The target was a PucR C-terminal helix-turn-helix domain-containing protein from Mycobacteriales.

Target sequence: MLDTLGPLASDTANDARLRETLRVFLQAGSSYTAAAEKLLLHPNSVRYRVNRAIERRARPIGEDRLEVELALLACKHFQQAVLQAG

Starting binder, a nanobody numbered sequentially along its chain: QVQLQESGGGLVQAGGSLRLSCAASGTFSSRFLMGWYRQAPGKQREWVAGISIRGTTNYADFVKGRFTISRDNAKNTVFLQMNSLKPEDTAVYYCNRYSLDGFKPIGPWGKGTQVTVSS

The predicted pose of the binder on its target:
């Protein structure tokens, strides 16, 4: 499941930001405007980060969309669990 | 407007190596996420490897450690080095490009290049 994200799964602040933006975008039905409202960002910023996330992953999101969404959620959960433990 | 032409396939024995090439007409290979795909008879086309504009790579699990994707921007070409080939790697291999929104390949598929791995 973490292999689904490839390089995007890395433990950096930048990749975490890209993952969260992509997760919200996909949950919002691939809508830049809806995701921008939820993230409190300009739609152009969402578009930029989604493109960077896809480029960082180096793999298209197609028939594996559900797997990608599950992996993004799993990454978010593990990060929260680590922070709470510390 | 951008045409992709696959080459380098052939017949090899298991354990052998091949290097596939994907030549792009025009100026675009350095500006797109590029990928290799394969399709075996009776199966769906599946993604094999990808390389980003910035050189970041990713691979399907079934080829990790055996295949290497690379690009030569001066030659407008993307390569797939295939080592330790197995009979299950037998397929027609295709390259394609994605827009930065990343959801589907841009443009029609090429003819591909046949890779056949004998036991």
């Amino acid at each position: 499941m973490l292999d689904t994200l490839g390089p995007l799964a890395s433990d950096t602040a930048n990749d975490a930001r890209l993952r969260e933006t992509l997760r919200v975008f996909l949950q919002a039905g691939s809508s830049y405007t809806a995701a921008a409202e939820k993230l409190l960002l300009h739609p152009n910023s969402v578009r930029y980060r989604v493109n960077r996330a896809i480029e960082r992953r180096a793999r298209p999101i197609g028939e594996d969309r559900l797997e990608v969404e599950l992996a993004l959620l799993a990454c978010k959960h593990f990060q929260q669990a680590v922070l709470q433990a510390g | 407007q951008v045409q992709l032409q696959e080459s380098g396939g052939g017949l090899v024995q298991a354990g052998g190596s091949l290097r596939l090439s994907c030549a792009a007409s025009g100026t675009f290979s350095s500006r797109f996420l590029m990928g290799w795909y394969r399709q075996a008879p009776g199966k769906q086309r599946e993604w094999v490897a990808g390389i980003s504009i910035r050189g970041t790579t990713n691979y399907a699990d079934f080829v990790k450690g055996r295949f290497t994707i690379s690009r030569d921007n001066a030659k407008n070409t993307v390569f797939l080095q295939m080592n330790s080939l197995k009979p299950e790697d037998t397929a027609v291999y295709y390259c394609n490009r994605y827009s930065l929104d990343g959801f589907k390949p841009i443009g029609p598929w090429g003819k591909g290049t046949q890779v056949t791995v004998s036991s």

All structures and binding effects described here were computed, not measured.

## Step 1: binder Leu33

Mutating leucine 33 to glycine decreased predicted affinity. This CDR1 leucine had rested against target Ala58, and without it the binder could not be placed reliably. Removing the side chain probably left a gap at a hydrophobic contact.

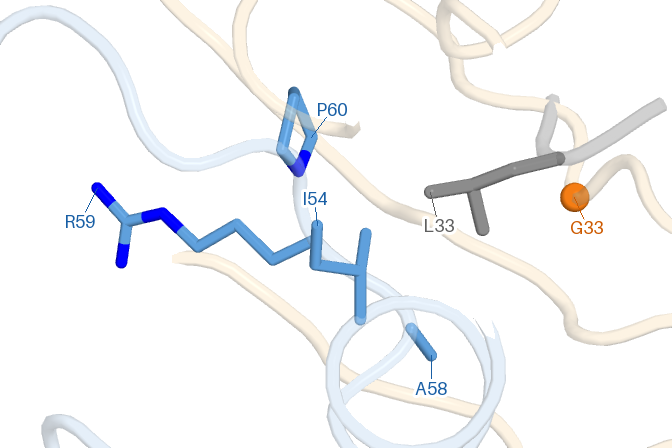
Leucine 33 to glycine near target Ala58 and Pro60, with the old side chain gray, the new residue orange and target residues blue. Here and below, any dashes link polar atoms that lie close in one sampled model; some don't hold up in repeat predictions, and the text doesn't count them.

## Step 2: binder Ser52

Once serine 52 was mutated to glutamate, the modelled interaction weakened greatly. The CDR2 serine had touched target Glu55, so a longer, negative side chain may have brought both crowding and repulsion. No dependable binding geometry emerged.

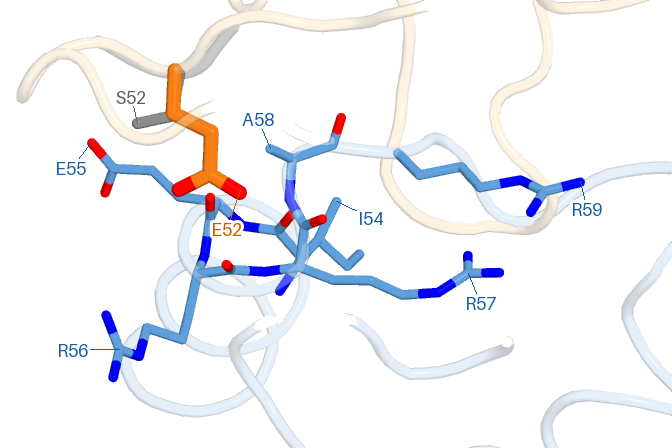
Serine 52 to glutamate, overlaid on the reference pose near target Glu55.

## Step 3: binder Asn58

Asparagine 58 to glutamine was predicted to strongly disfavor complex formation. In CDR2, the asparagine had contacted target Pro7 and Ala58 and hydrogen-bonded to the backbone of target Arg57. The variant's placement was uncertain, but one extra methylene could have carried the amide out of bonding position.

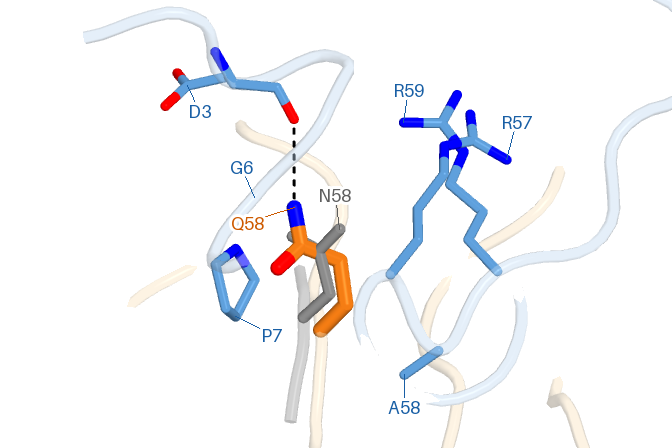
Asparagine 58 to glutamine beside target Pro7, Arg57 and Ala58.

## Step 4: binder Phe103

Phenylalanine 103 to isoleucine likely hindered binding, the model indicated. The CDR3 ring had lain against target Phe25 and Ile61, whereas isoleucine gave no trustworthy pose. Although still hydrophobic, it may have lacked the reach.

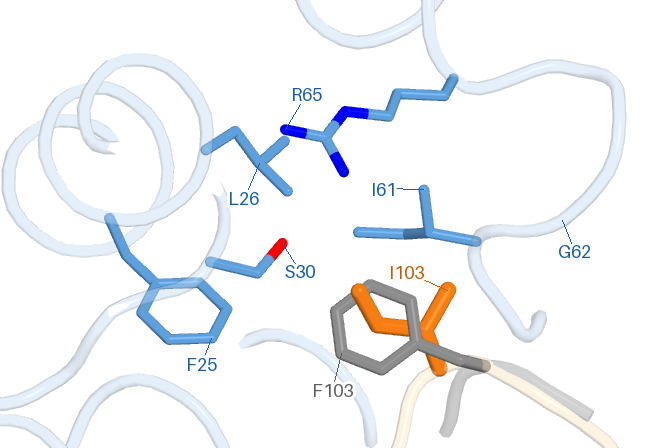
Phenylalanine 103 to isoleucine near target Phe25 and Ile61.

## Step 5: binder Asn58

According to the prediction, the asparagine 58 to tryptophan variant bound far worse than the reference, still the starting design. Its orientation was unresolved. The bulky indole probably could neither fit beside target Pro7 and Ala58 nor reproduce the hydrogen bond to the target backbone.

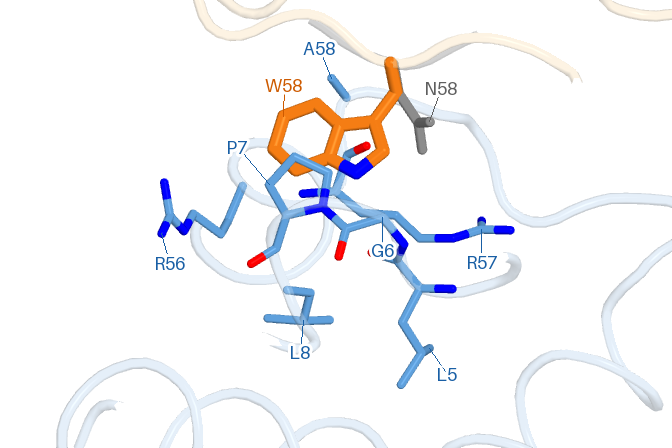
Asparagine 58 to tryptophan, overlaid on the reference pose near target Pro7, Arg57 and Ala58.

## Step 6: binder Ser52

As a result of mutating serine 52 to lysine, computed affinity fell sharply, and no convincing complex replaced the one in which serine met target Glu55. Both charges had now fared badly here, suggesting that size was the constraint.

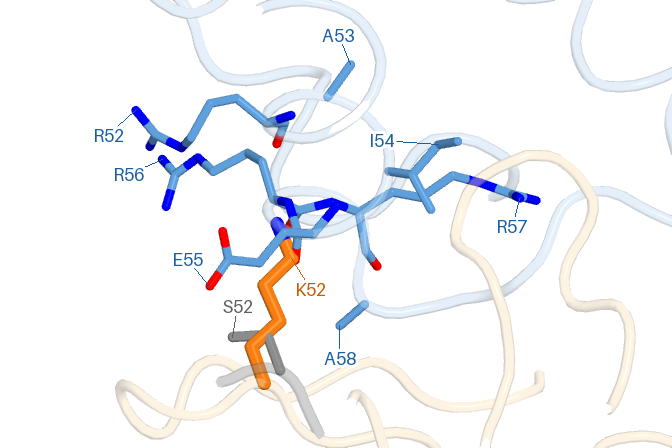
Serine 52 to lysine, overlaid on the reference pose near target Glu55 and Arg56.

## Step 7: binder Thr57

With threonine 57 mutated to proline, the predicted interaction weakened and the pose became uncertain. The threonine had only grazed target Pro7 and Ala58, so its contacts explained little. Proline may have distorted the CDR2 backbone next to binder Asn58.

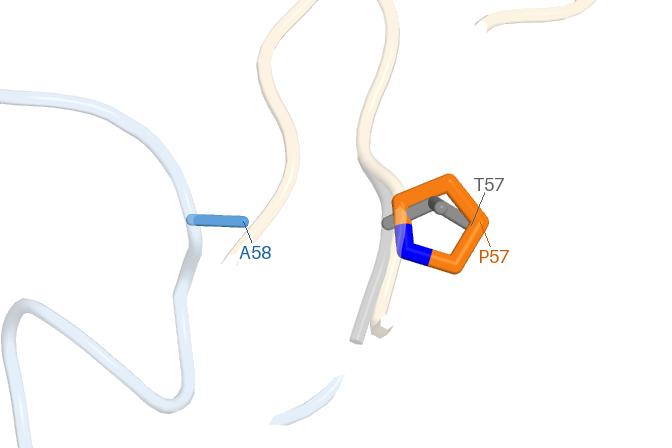
Threonine 57 to proline near target Ala58.

## Step 8: binder Leu33

Leucine 33 to phenylalanine brought a loss in modelled binding, with no reliable placement. Since glycine had also lost ground, the space against target Ala58 seemed to suit a medium-sized side chain.

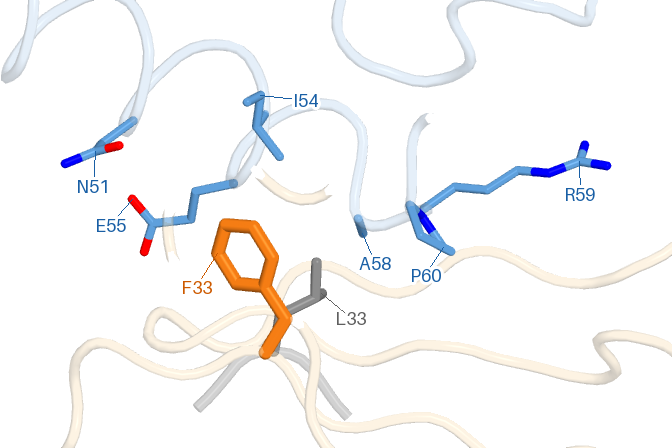
Leucine 33 to phenylalanine near target Ile54, Ala58 and Pro60.

## Step 9: binder Pro105

Proline 105 to methionine was predicted to favor complex formation, and the variant became the reference. The CDR3 proline had made no consistent target contact. Methionine brushed target Pro60, while binder Lys64 lost its salt bridge to target Asp3. These contacts hardly explained the gain, which may have come from freeing the loop backbone.

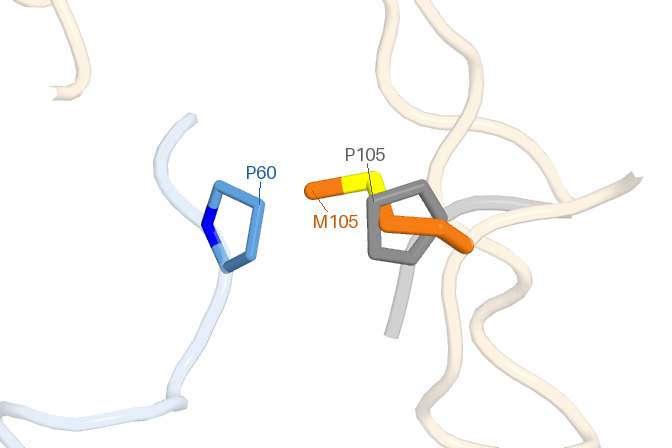
Proline 105 to methionine near target Pro60.

## Step 10: binder Leu100

In the model, the leucine 100 to valine variant bound worse than the reference. The shorter CDR3 side chain still met target Asn51 but no longer reached Ile54. That loss apparently outweighed new contacts from binder Ser52 to target Ala58 and from binder Phe103 to target Ile61.

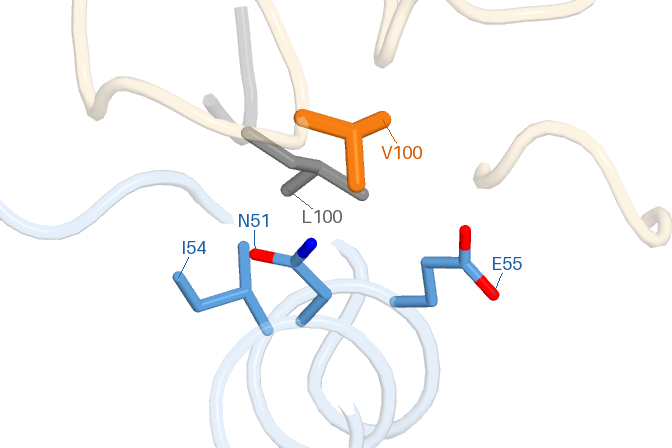
Leucine 100 to valine beside target Asn51, Ile54 and Glu55.

## Step 11: binder Gly50

Mutating glycine 50 to alanine lowered predicted affinity. The CDR2 glycine had skimmed target Ala58, and alanine also lightly touched Arg59 and Pro60. Binder Trp47 gained contact with target Pro60, while binder Asn58 traded target Pro7 for Arg59. The added methyl may have nudged the asparagine from its preferred seat.

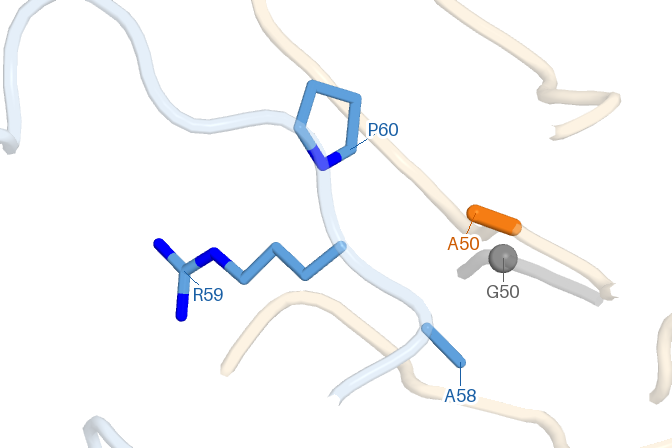
Glycine 50 to alanine near target Ala58, Arg59 and Pro60.

## Step 12: binder Leu100 and Phe103

Once leucine 100 to valine and phenylalanine 103 to arginine were introduced together, the computed interaction weakened. Valine again missed target Ile54. Phenylalanine, which in this reference sat against target Phe25, Val50 and Ile54, gave way to an arginine that scarcely reached target Tyr32. Lost hydrophobic packing was a plausible cause, but valine alone had already hurt, leaving arginine's share unclear.

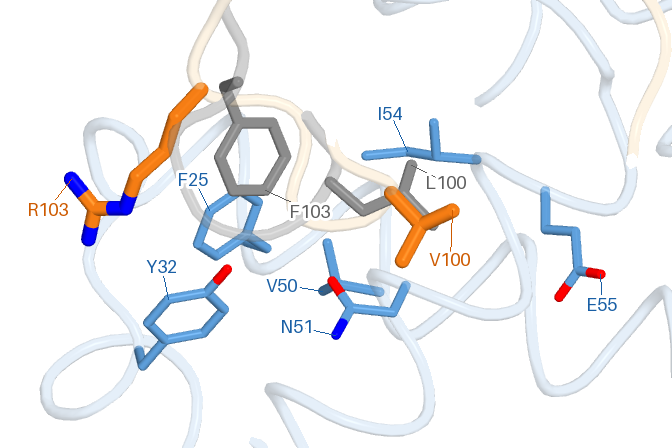
Leucine 100 to valine and phenylalanine 103 to arginine near target Phe25, Tyr32 and Ile54.

## Step 13: binder Gly102 and Phe103

Glycine 102 to arginine with phenylalanine 103 to arginine produced a large predicted gain, and both were carried forward. Position 102 had no stable target contact before or after. With binder Leu100 present, Arg103 lay against target Phe25 and Ile54 and hydrogen-bonded to Tyr32. Arginine's aliphatic stem and polar tip may have suited this mixed surface, though neither mutation could be credited alone. Binder Leu33 lost contact with target Pro60.

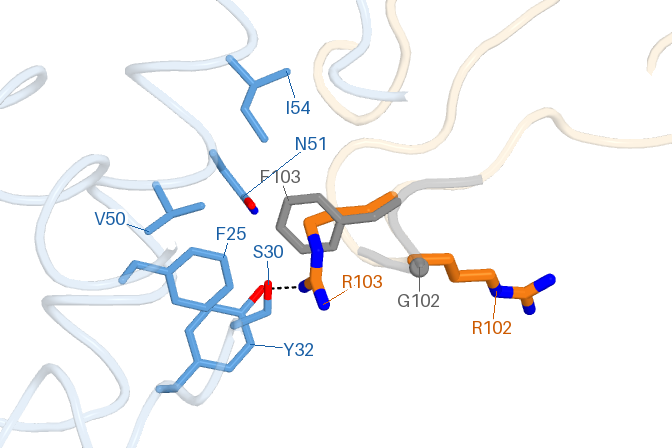
Glycine 102 to arginine and phenylalanine 103 to arginine, with target Phe25, Tyr32 and Ile54.

## Step 14: binder Tyr98 and Arg103

Tyrosine 98 to methionine plus arginine 103 to valine was expected to strongly disfavor the complex. Methionine kept the tyrosine's contact with target Pro60 and added Ile54. Valine touched target Tyr32 but gave up the hydrogen bond and the packing against Phe25 and Ile54. Target Asn51 also exchanged its hydrogen bond with binder Asp101 for a backbone one with binder Leu100. Either mutation could have driven the loss.

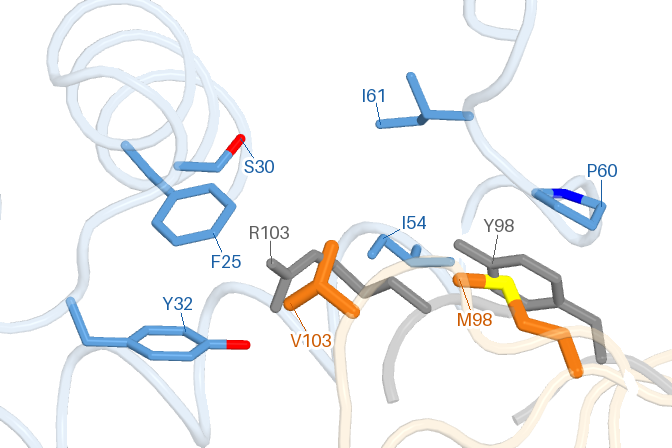
Tyrosine 98 to methionine and arginine 103 to valine near target Phe25, Tyr32, Ile54 and Pro60.

## Step 15: binder Asp101

According to the prediction, the aspartate 101 to proline variant bound about as well as the reference, which was retained. A CDR3 hydrogen bond to target Asn51 gave way to faint contacts with target Tyr32 and Asn51. Perhaps the bond contributed little, or loop stiffening offset its loss.

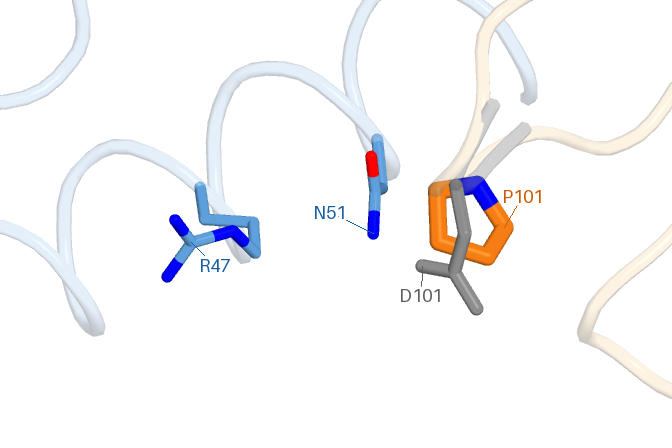
Aspartate 101 to proline near target Arg47 and Asn51.

## Step 16: binder Leu100 and Asp101

After leucine 100 to histidine and aspartate 101 to tryptophan, computed affinity dropped steeply. Histidine kept target Asn51 but lost Ile54 and Glu55. Tryptophan made a backbone hydrogen bond with target Asn51 and spread over Phe25, Leu26, Ser30, Ile54 and Ile61. It appeared to displace binder Arg103, which lost target Phe25, Tyr32 and Ile54, although the two mutations' effects were not separated.

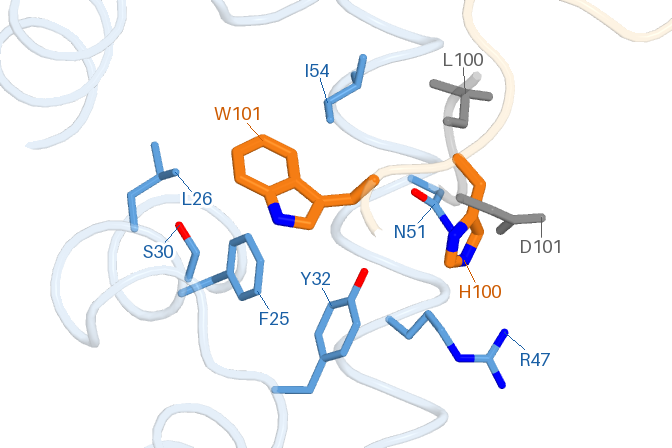
Leucine 100 to histidine and aspartate 101 to tryptophan near target Phe25, Asn51 and Ile54.

## Step 17: binder Gly50

Once glycine 50 was mutated to aspartate, the modelled interaction became much weaker, with no credible pose. Alanine had already been unfavorable in this spot beside target Ala58, and aspartate probably added the cost of burying a charge.

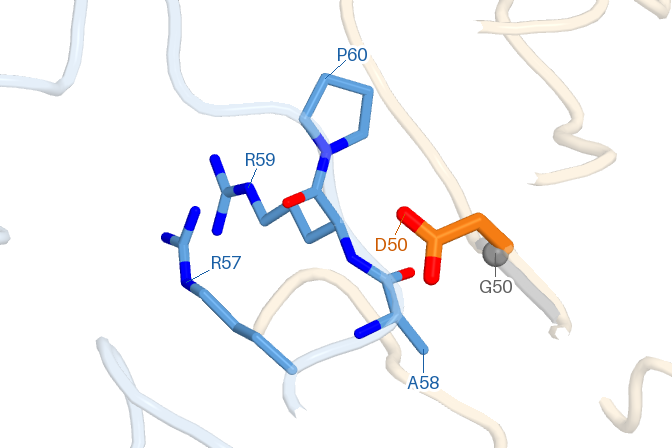
Glycine 50 to aspartate, overlaid on the reference pose near target Ala58 and Arg59.

## Step 18: binder Leu100

Leucine 100 to isoleucine brought a gain in predicted binding and joined the reference. Both side chains contacted target Asn51, Ile54 and Glu55. Nearby, binder Tyr98 gained a hydrogen bond to the backbone of target Ile61, and binder Asp101 a salt bridge to target Arg47. Isoleucine's branching may have settled CDR3 while preserving reach that valine lacked.

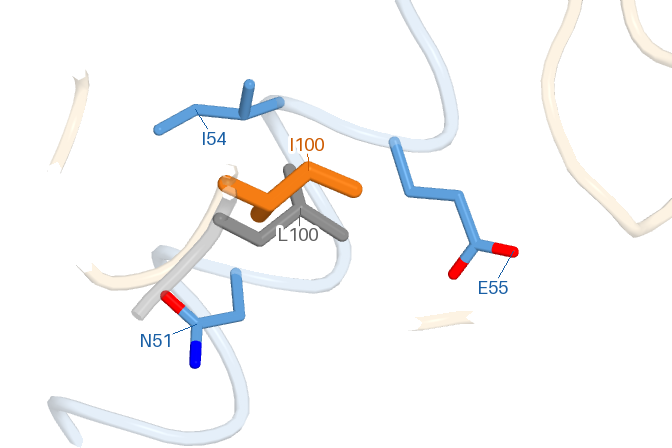
Leucine 100 to isoleucine beside target Asn51, Ile54 and Glu55.

## Step 19: binder Tyr98

Tyrosine 98 to leucine was predicted to strongly disfavor complex formation and left the pose undetermined. The tyrosine had rested on target Pro60 and bonded to the backbone of Ile61. Lacking both ring and hydroxyl, leucine probably could not fill that double role.

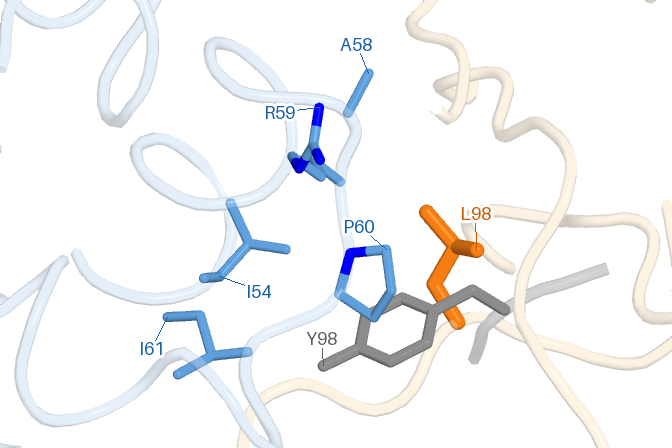
Tyrosine 98 to leucine near target Pro60 and Ile61.

## Final design

The best design came from step 18 and combined leucine 100 to isoleucine, glycine 102 to arginine, phenylalanine 103 to arginine and proline 105 to methionine, all in CDR3. It was predicted to bind far better than the start, with a confidently modelled interface.

Final sequence: QVQLQESGGGLVQAGGSLRLSCAASGTFSSRFLMGWYRQAPGKQREWVAGISIRGTTNYADFVKGRFTISRDNAKNTVFLQMNSLKPEDTAVYYCNRYSIDRRKMIGPWGKGTQVTVSS

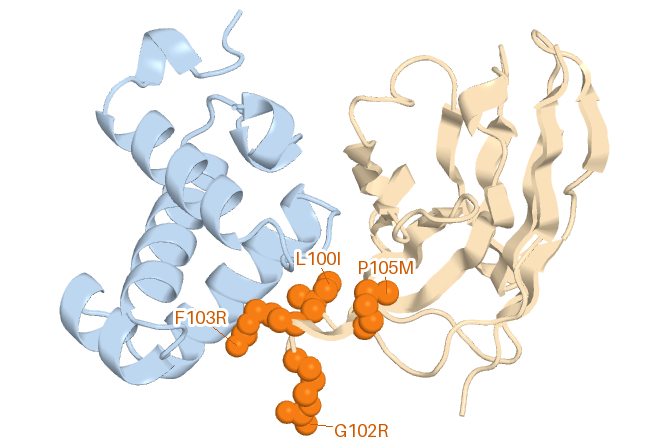
The final complex, with the target pale blue, the binder pale orange and side chains that differ from the start as orange spheres.

## What the predictions favored

Around target residues 55 to 60, the predictions favored a close fit from the binder: medium-sized Leu33, small Gly50 and Ser52, and the short amide of Asn58 bonding to the target backbone. Binder Trp47 covered target Arg59 and Pro60, and binder Arg54 paired with target Glu55, though neither was varied.

In CDR3, they favored packing combined with polar bonds: Tyr98 at target Pro60 and Ile61, an aliphatic Ile100 long enough to reach target Ile54, and Arg103, introduced alongside Arg102, spanning target Phe25, Ile54 and Tyr32. Methionine was preferred to proline at binder position 105 despite little contact.

The binder changes they argued against were added bulk at 50, 52 or 58, glycine or phenylalanine at 33, proline at 57, shorter side chains at 98, 100 or 103, and histidine at 100 paired with tryptophan at 101.